Designing a minibinder against a PqqD family protein

The target is a PqqD family protein from unclassified Zetaproteobacteria.

Target sequence: MPLPEHPEKIANLSSEELEGLDEVIYVRPDTGASFSLNLTAAAVLDLCDGKRSRTDIAGIIAGGTGGGTDMTRVCDDVDTILKQFVDCGLIRAAD

Starting binder: MNKKLKPYVKKIIEAFRQIIKMRKEGYSYKEANKYLQKNLNSGIIYPGLEKMTEEELEKRAEEYEEFEKKL

This is the structural model for those sequences.
């Protein structure tokens, strides 16, 4: 499944923070499916605004980790998370 | 608000237990996630989940169980 160039989360996702667990539950409005995301995955999903490229997202995540992080590793992690979002229907599929 | 979360937290606990079981049976993370979506209408999205030990996964499930008791 090809990744979108500018990932965009689906409309009307509901979310609930699990205070004390450092996780966020997202619920798809169309299916009722629920997904637990750790803080890194949740940060990536928040950046999926249909305007940022995958590289833009990775740069922001890497900057948040103090700048000493291997950018190749961050890009791979972000791509892995985005593939999971596509598979779960949390972001729009590529055109 | 806390009571609204309880069914979702219960599903996530079950999802962790299922991932642990399937991992012991030799299934990949992708196979486990597909099963969870089909059978629990749920999933767990962690970068690096496939690298977590069974002990780490069990500890995480226990943390969710403790969280549920407080809801």
């Amino acid at each position: 499944m090809p990744l979108p160039e500018h990932p965009e989360k689906i409309a009307n996702l509901s979310s609930e923070e699990l205070e004390g667990l450092d996780e966020v539950i997202y619920v798809r409005p169309d299916t009722g499916a629920s997904f637990s995301l750790n803080l890194t995955a949740a940060a990536v999903l928040d950046l999926c605004d249909g305007k940022r490229s995958r590289t833009d997202i990775a740069g922001i995540i890497a900057g948040g980790t103090g700048g000493g992080t291997d950018m190749t590793r961050v890009c791979d992690d972000v791509d892995t998370i985005l593939k999971q979002f596509v598979d779960c229907g949390l972001i729009r599929a590529a055109d | 608000m806390n009571k609204k979360l309880k069914p979702y937290v219960k599903k996530i606990i079950e999802a962790f237990r299922q991932i642990i079981k399937m991992r012991k049976e030799g299934y990949s993370y992708k196979e486990a996630n597909k099963y969870l979506q089909k059978n629990l209408n749920s999933g767990i999205i962690y970068p690096g989940l496939e690298k977590m030990t069974e002990e780490e996964l069990e500890k995480r499930a226990e943390e969710y169980e403790e969280f549920e008791k407080k809801l």

All structures and binding effects here are computed rather than measured, so they may be mistaken.

We begin with the starting binder as our reference and make the mutation I44→S. The modelled interface deteriorates. Position 44 lies in the binder's strand, and either side chain only grazes the target's S36, so the local contacts explain little. Farther away, the binder's Y64 loses its packing against target L18. Isoleucine favors a strand conformation more than serine does, so it may be helping to hold the binder in shape. We keep it.

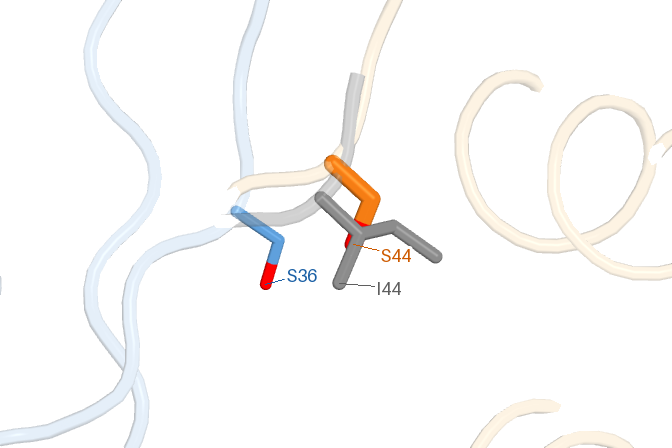
I44→S beside target S36, with the old side chain in gray, the new one in orange and the target's residues in blue. In every panel, a dashed line is a polar contact in that particular model; the description keeps to bonds found in a majority of the models.

Take the combined mutant I44→V/I45→T/Y46→Q/K51→Y. It is expected to be a weaker binder, and we set it aside. On the strand, V44 hardly reaches the target, while T45 gives up isoleucine's packing against target F35 and its backbone hydrogen bond with N38. In the following loop, Q46 still hydrogen-bonds to target E23 but no longer packs against it, and Y51 makes no lasting contact. New contacts, including one from the backbone of Q46 to target Q84, do not make up the difference. The lost packing is a plausible cause, but we cannot blame any single mutation.

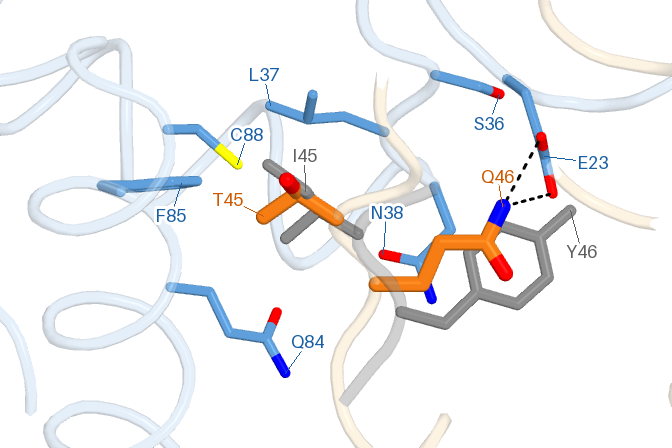
I45→T/Y46→Q with target E23, S36, L37, N38, Q84, F85 and C88.

What about K51→Q alone? It is predicted to be tolerated, with no clear gain. The lysine in this binder loop sits near the target's R73, positive beside positive. Glutamine removes that pairing without finding a partner, and elsewhere the binder's Y29 picks up a hydrogen bond to target Q84. Perhaps a flexible lysine can turn away from the arginine at little cost. The reference is unchanged.

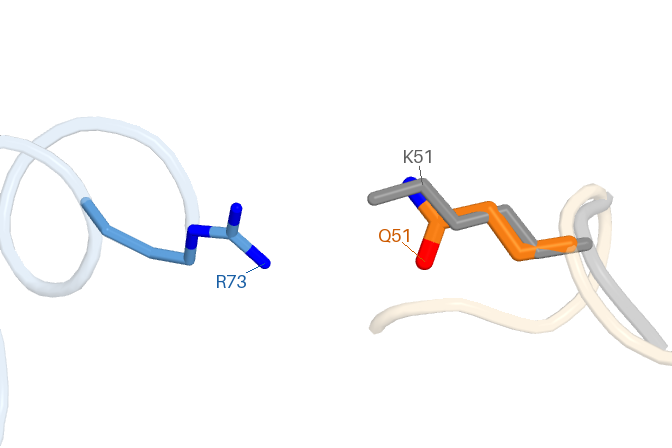
K51→Q near target R73.

Now to the binder's third helix, with Y64→F. The modelled interface improves. Tyrosine packs against the target's L18, L21 and E23, and its hydroxyl hydrogen-bonds to E23 and S36. Phenylalanine keeps the packing and drops those bonds. Meanwhile, binder Y46 gains contact with target L37, and binder I45 loses its backbone bond to N38. Why would removing a hydroxyl help? A polar group must shed water to enter an interface, and its new bonds may not repay that cost. This mutant becomes the reference.

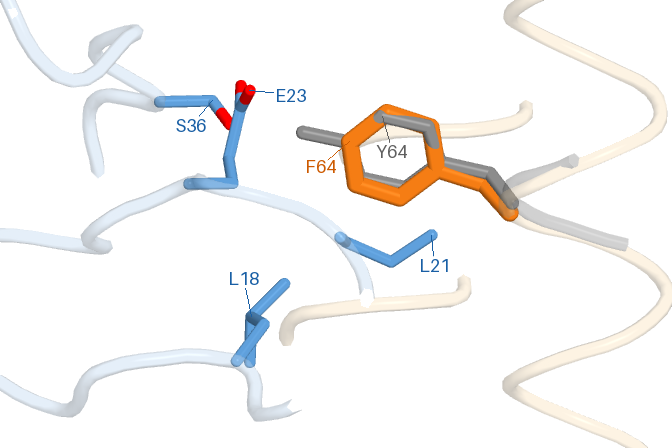
Y64→F among target L18, L21, E23 and S36.

In the first helix, K10→R leaves predicted binding essentially unchanged. Neither residue makes a lasting contact with the target, and both carry a positive charge, so there is little for the interface to notice. We stay with lysine.

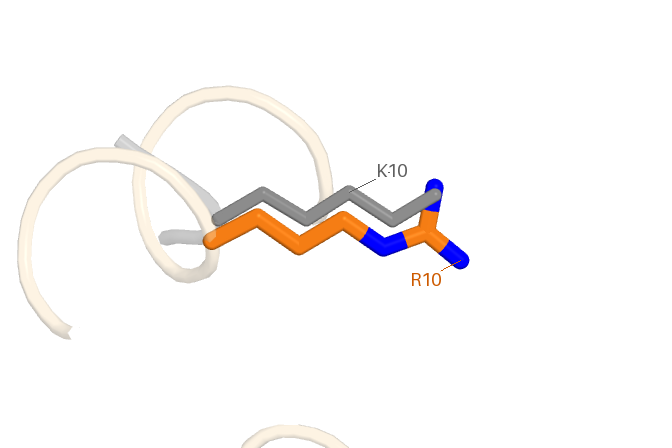
K10→R, with no target residue close enough to be drawn.

The charge reversal R60→E, in the third helix, is predicted to diminish binding. Arginine forms a salt bridge with the target's E23 and donates a hydrogen bond to the backbone of L21. Glutamate can do neither, and it puts a negative charge beside E23. Binder I45 also slips off target F35. Trading attraction for repulsion is the likely explanation, and R60 stays.

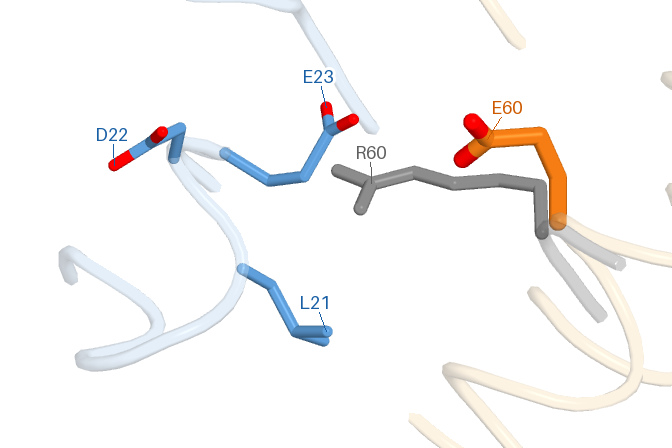
R60→E facing target L21, D22 and E23.

Moving to the second helix, we try N33→K, which is predicted to be advantageous. The asparagine has no steady partner, whereas the longer, positively charged lysine reaches the target's D87 and forms a salt bridge. The binder's nearby Q37 stops packing against target F35 and C88, so the new charge pair appears to outweigh that loss. We carry K33 forward in the reference.

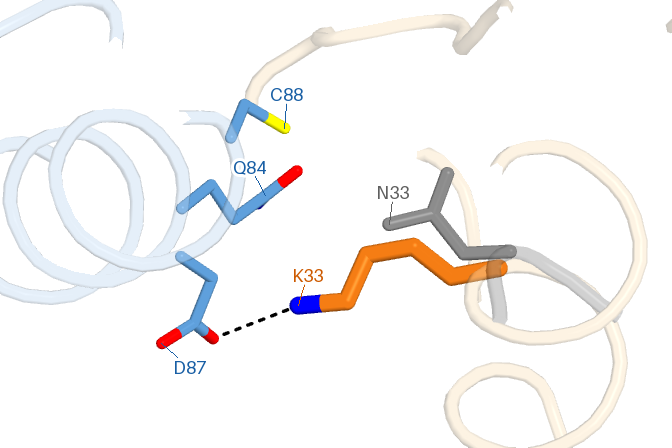
N33→K with target Q84, D87 and C88.

With N41→D, in the loop leading into the strand, the modelled interface deteriorates. Both residues pack against the target's A33 and pair with S34 through the backbone. But asparagine also hydrogen-bonds to the backbone of T31, and that bond disappears, as does a salt bridge between binder K4 and target E16. Aspartate has nearly the same shape but lacks the amide NH2, which suggests that this spot needs a hydrogen-bond donor. We retain N41.

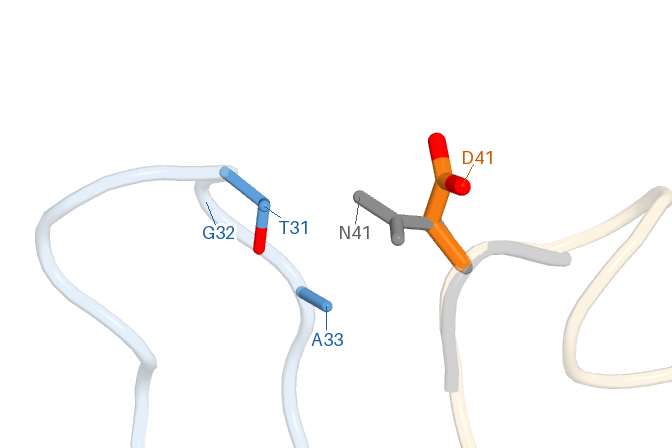
N41→D beside target T31, G32 and A33.

The mutation E63→V is predicted to be neutral. This third-helix glutamate only brushes the target's L21, and valine does pack against it. So we have an added hydrophobic contact with no evident benefit, possibly because valine is a poor helix former. The reference keeps E63.

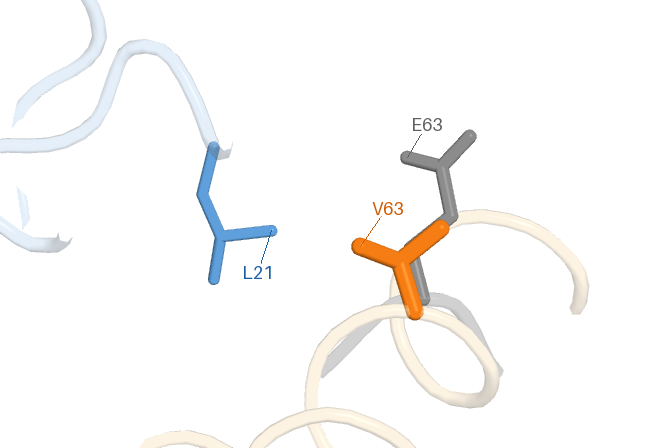
E63→V next to target L21.

Now consider I45→T by itself. This mutant is expected to be a much weaker binder, and we discard it. From the binder's strand, isoleucine packs against the target's F35, L37, Q84 and F85. Threonine keeps the backbone bond with S36 and most of those neighbors, but loses F35. Binder I12 and P47 also lose their contacts with target I25 and T40, respectively. Threonine is branched like isoleucine, yet shorter and polar, so it probably underfills this largely hydrophobic site and brings a hydroxyl where none is useful. It may well have contributed to the earlier combined mutant's result.

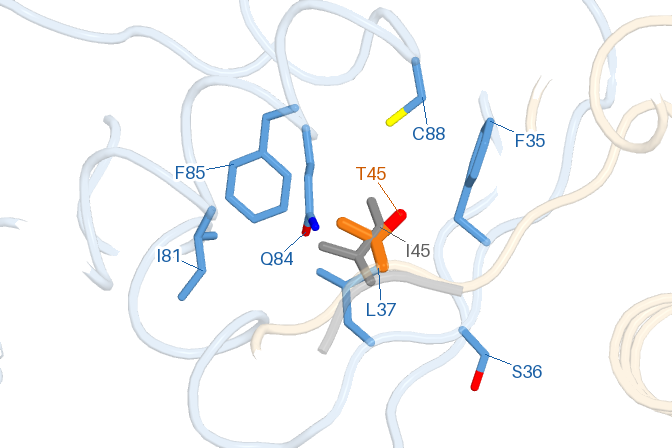
I45→T among target F35, S36, L37, I81, Q84, F85 and C88.

Back in the first helix, Y8→H is predicted to boost binding. Tyrosine lies against the target's I25, V27 and S34. Histidine preserves all of this and adds a hydrogen bond to S34. Elsewhere, binder R60 gains packing against target L21, although the K4 salt bridge to target E16 and the I12 contact with target I25 are lost. The smaller ring may fit this surface more comfortably, and the new bond may help too. H8 goes into the reference.

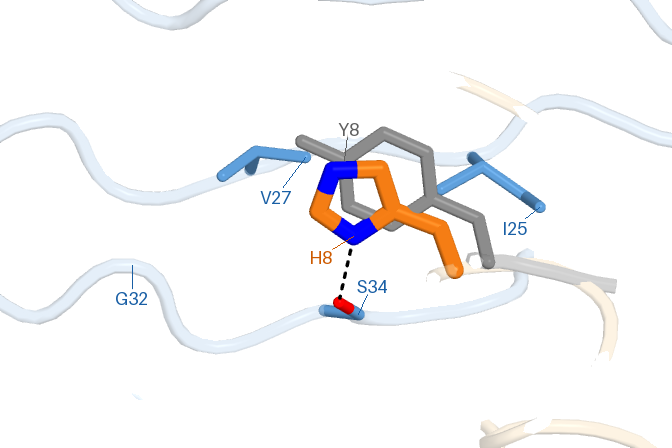
Y8→H against target I25, V27, G32 and S34.

We return to the third helix for F64→R, and the modelled interface deteriorates sharply. Arginine does form a salt bridge with the target's E23, but of phenylalanine's packing partners it keeps only L21. The binder's own R60 also loses its salt bridge to E23, along with its hydrogen bond and packing at L21. It looks as though the new arginine displaces the existing one while leaving L18 without its aromatic partner. A new salt bridge has to be weighed against what it replaces. F64 remains.

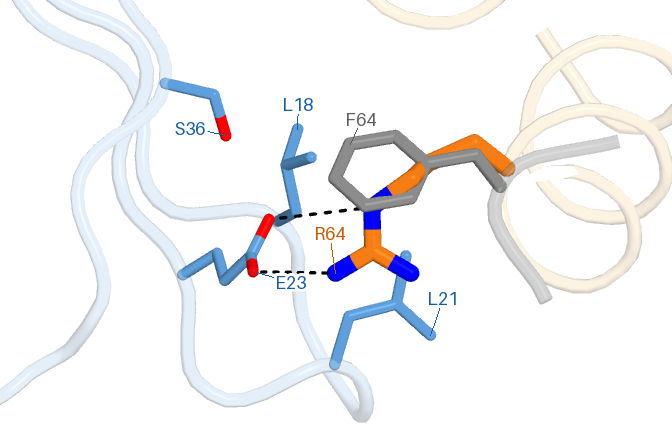
F64→R among target L18, L21, E23 and S36.

In the second helix, Y29→N is predicted to be tolerated. The tyrosine hydrogen-bonds to the target's Q84, while the shorter asparagine makes no steady contact. Binder I12 gains some packing against target S34. Since the outcome hardly moves, the bond to Q84 seems dispensable, and we leave the reference as it is.

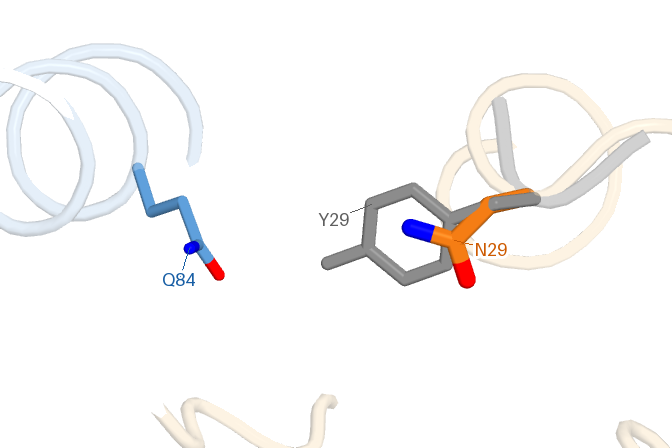
Y29→N near target Q84.

The conservative mutation I12→V, in the first helix, is predicted to be damaging. Valine keeps isoleucine's contact with the target's S36 and even adds I25, so its own contacts do not explain the result. The losses are elsewhere: binder H8 comes away from target V27, and binder R60 stops packing against L21. Removing a carbon may subtly change how the helix sits. We keep isoleucine.

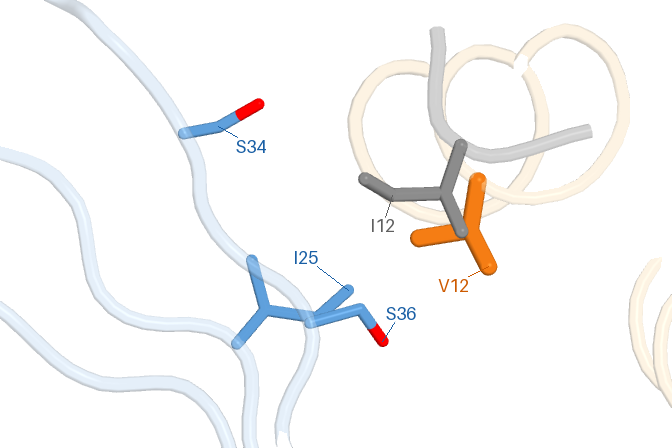
I12→V with target I25, S34 and S36.

On the strand, I44→Q is predicted to diminish binding greatly. Isoleucine only skims the target's S36 and Q84, and glutamine only skims S36. Yet the binder loosens on both sides: N41 loses its hydrogen bond to target T31, Y46 its packing against L37, and P47 its packing against T40. Together with the serine result, this suggests that a hydrophobic, branched side chain here supports the strand and positions its neighbors. I44 stays.

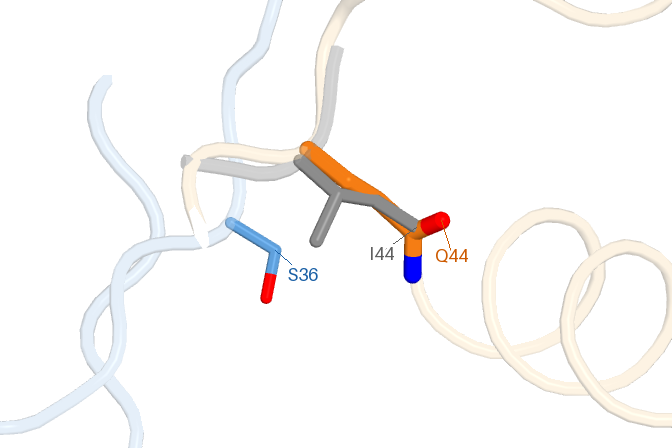
I44→Q beside target S36.

The mutant M1→S/H8→L/R23→K/S42→V is expected to be a stronger binder. The binder's positions 1, at the terminus, and 23, in the first helix, have no steady target contact before or after. L8 keeps the packing against target I25 and V27 but gives up S34, hydrogen bond included. On the strand, V42 now packs against S34, which serine scarcely reached, and binder I12 regains target I25. Leucine suits a hydrophobic patch and valine suits a strand, so these are plausible contributors, though we cannot separate their effects. Evidently the histidine's bond is not essential in this combination. The whole set enters the reference.

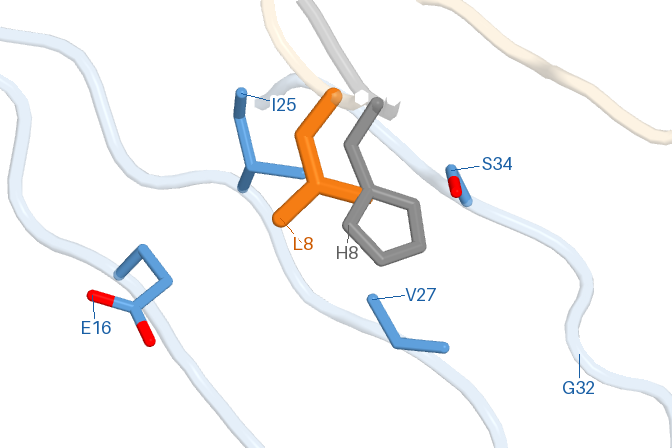
H8→L with target E16, I25, V27, G32 and S34.

Suppose we now restore the hydroxyl with F64→Y. The modelled interface deteriorates. The ring still packs against the target's L18, L21 and E23, and the hydrogen bonds to E23 and S36 return. However, binder Y46 loses its own bond to E23, while binder V9 and V42 lose their packing against target L18 and S34, respectively. The hydroxyl may be competing for E23 in a crowded spot. The preference for phenylalanine holds in this altered binder too, so we keep F64.

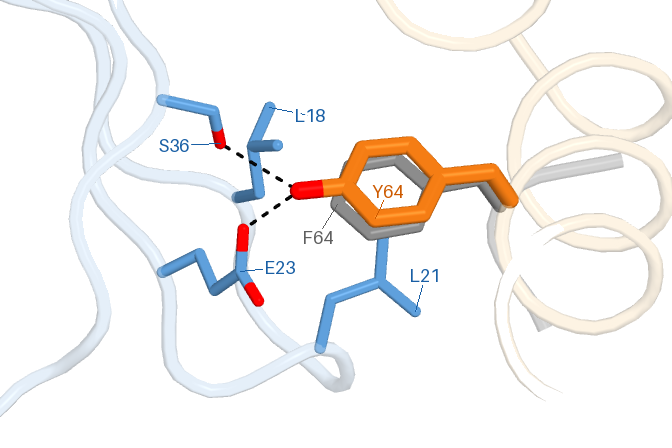
F64→Y among target L18, L21, E23 and S36.

Nearby in the third helix, E63→K makes no appreciable difference to predicted binding. Like glutamate, lysine makes only glancing contact with the target's L21. With negative, hydrophobic and positive side chains all faring alike, this position appears to be peripheral. The reference stands.

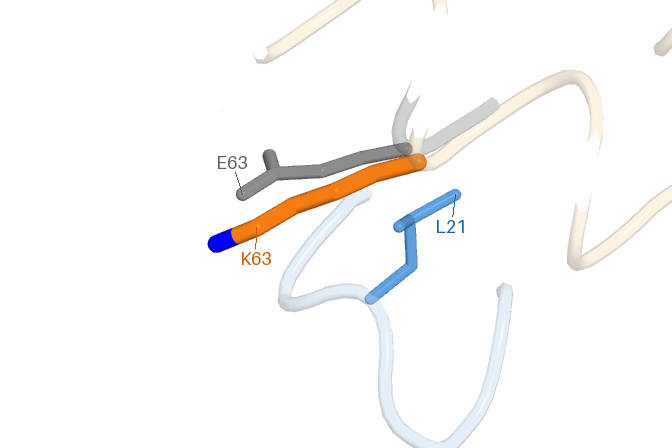
E63→K next to target L21.

The best design overall therefore carries M1→S/Y8→L/R23→K/N33→K/S42→V/Y64→F. It is expected to be a much stronger binder than the starting design, and its interface is predicted with confidence.

Final binder: SNKKLKPLVKKIIEAFRQIIKMKKEGYSYKEAKKYLQKNLNVGIIYPGLEKMTEEELEKRAEEFEEFEKKL

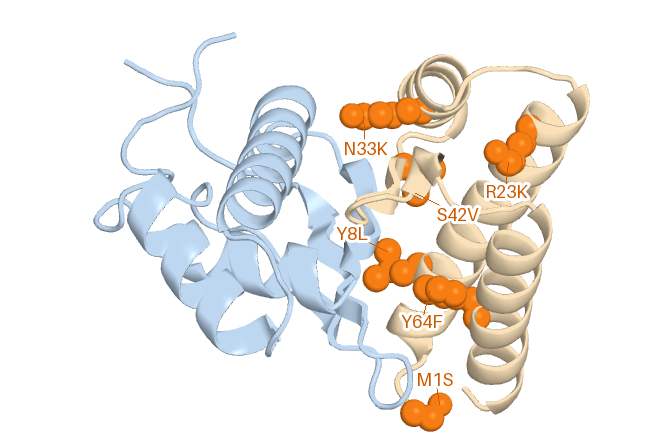
The whole final complex, with the target in pale blue, the binder in pale orange and the side chains that differ from the start as orange spheres.

So what does this target want from a binder? The predictions favor a short strand that pairs with the target's S34 and S36 through the backbone of binder N41, G43 and I45. Along it, they favor isoleucine at 45 to fill the site formed by target F35, L37, Q84 and F85, isoleucine at 44 as apparent support, and a hydrogen-bond donor at 41 for the backbone of target T31. Binder Y46 and P47 extend this surface to target E23, N38, T40 and I81.

From the helices, the predictions favor hydrophobic cover. Binder L5, V9, F64 and F67 gather around target L18, with the phenylalanines also covering L21, while L8 and I12 lie against target I25. Position 8 does better with histidine than tyrosine, and accepts leucine in combination with V42. Positive charge is favored at 60, opposite target E23, and lysine helps at 33, although its salt bridge to D87 is not among the final model's steady contacts. Positions 10, 29, 51 and 63 tolerate the substitutions we tried. What the predictions disfavor is a polar side chain at 44 or 45, a negative one at 41 or 60, a shorter one at 12, and a hydroxyl or positive charge at 64, even when it brings new bonds to the target.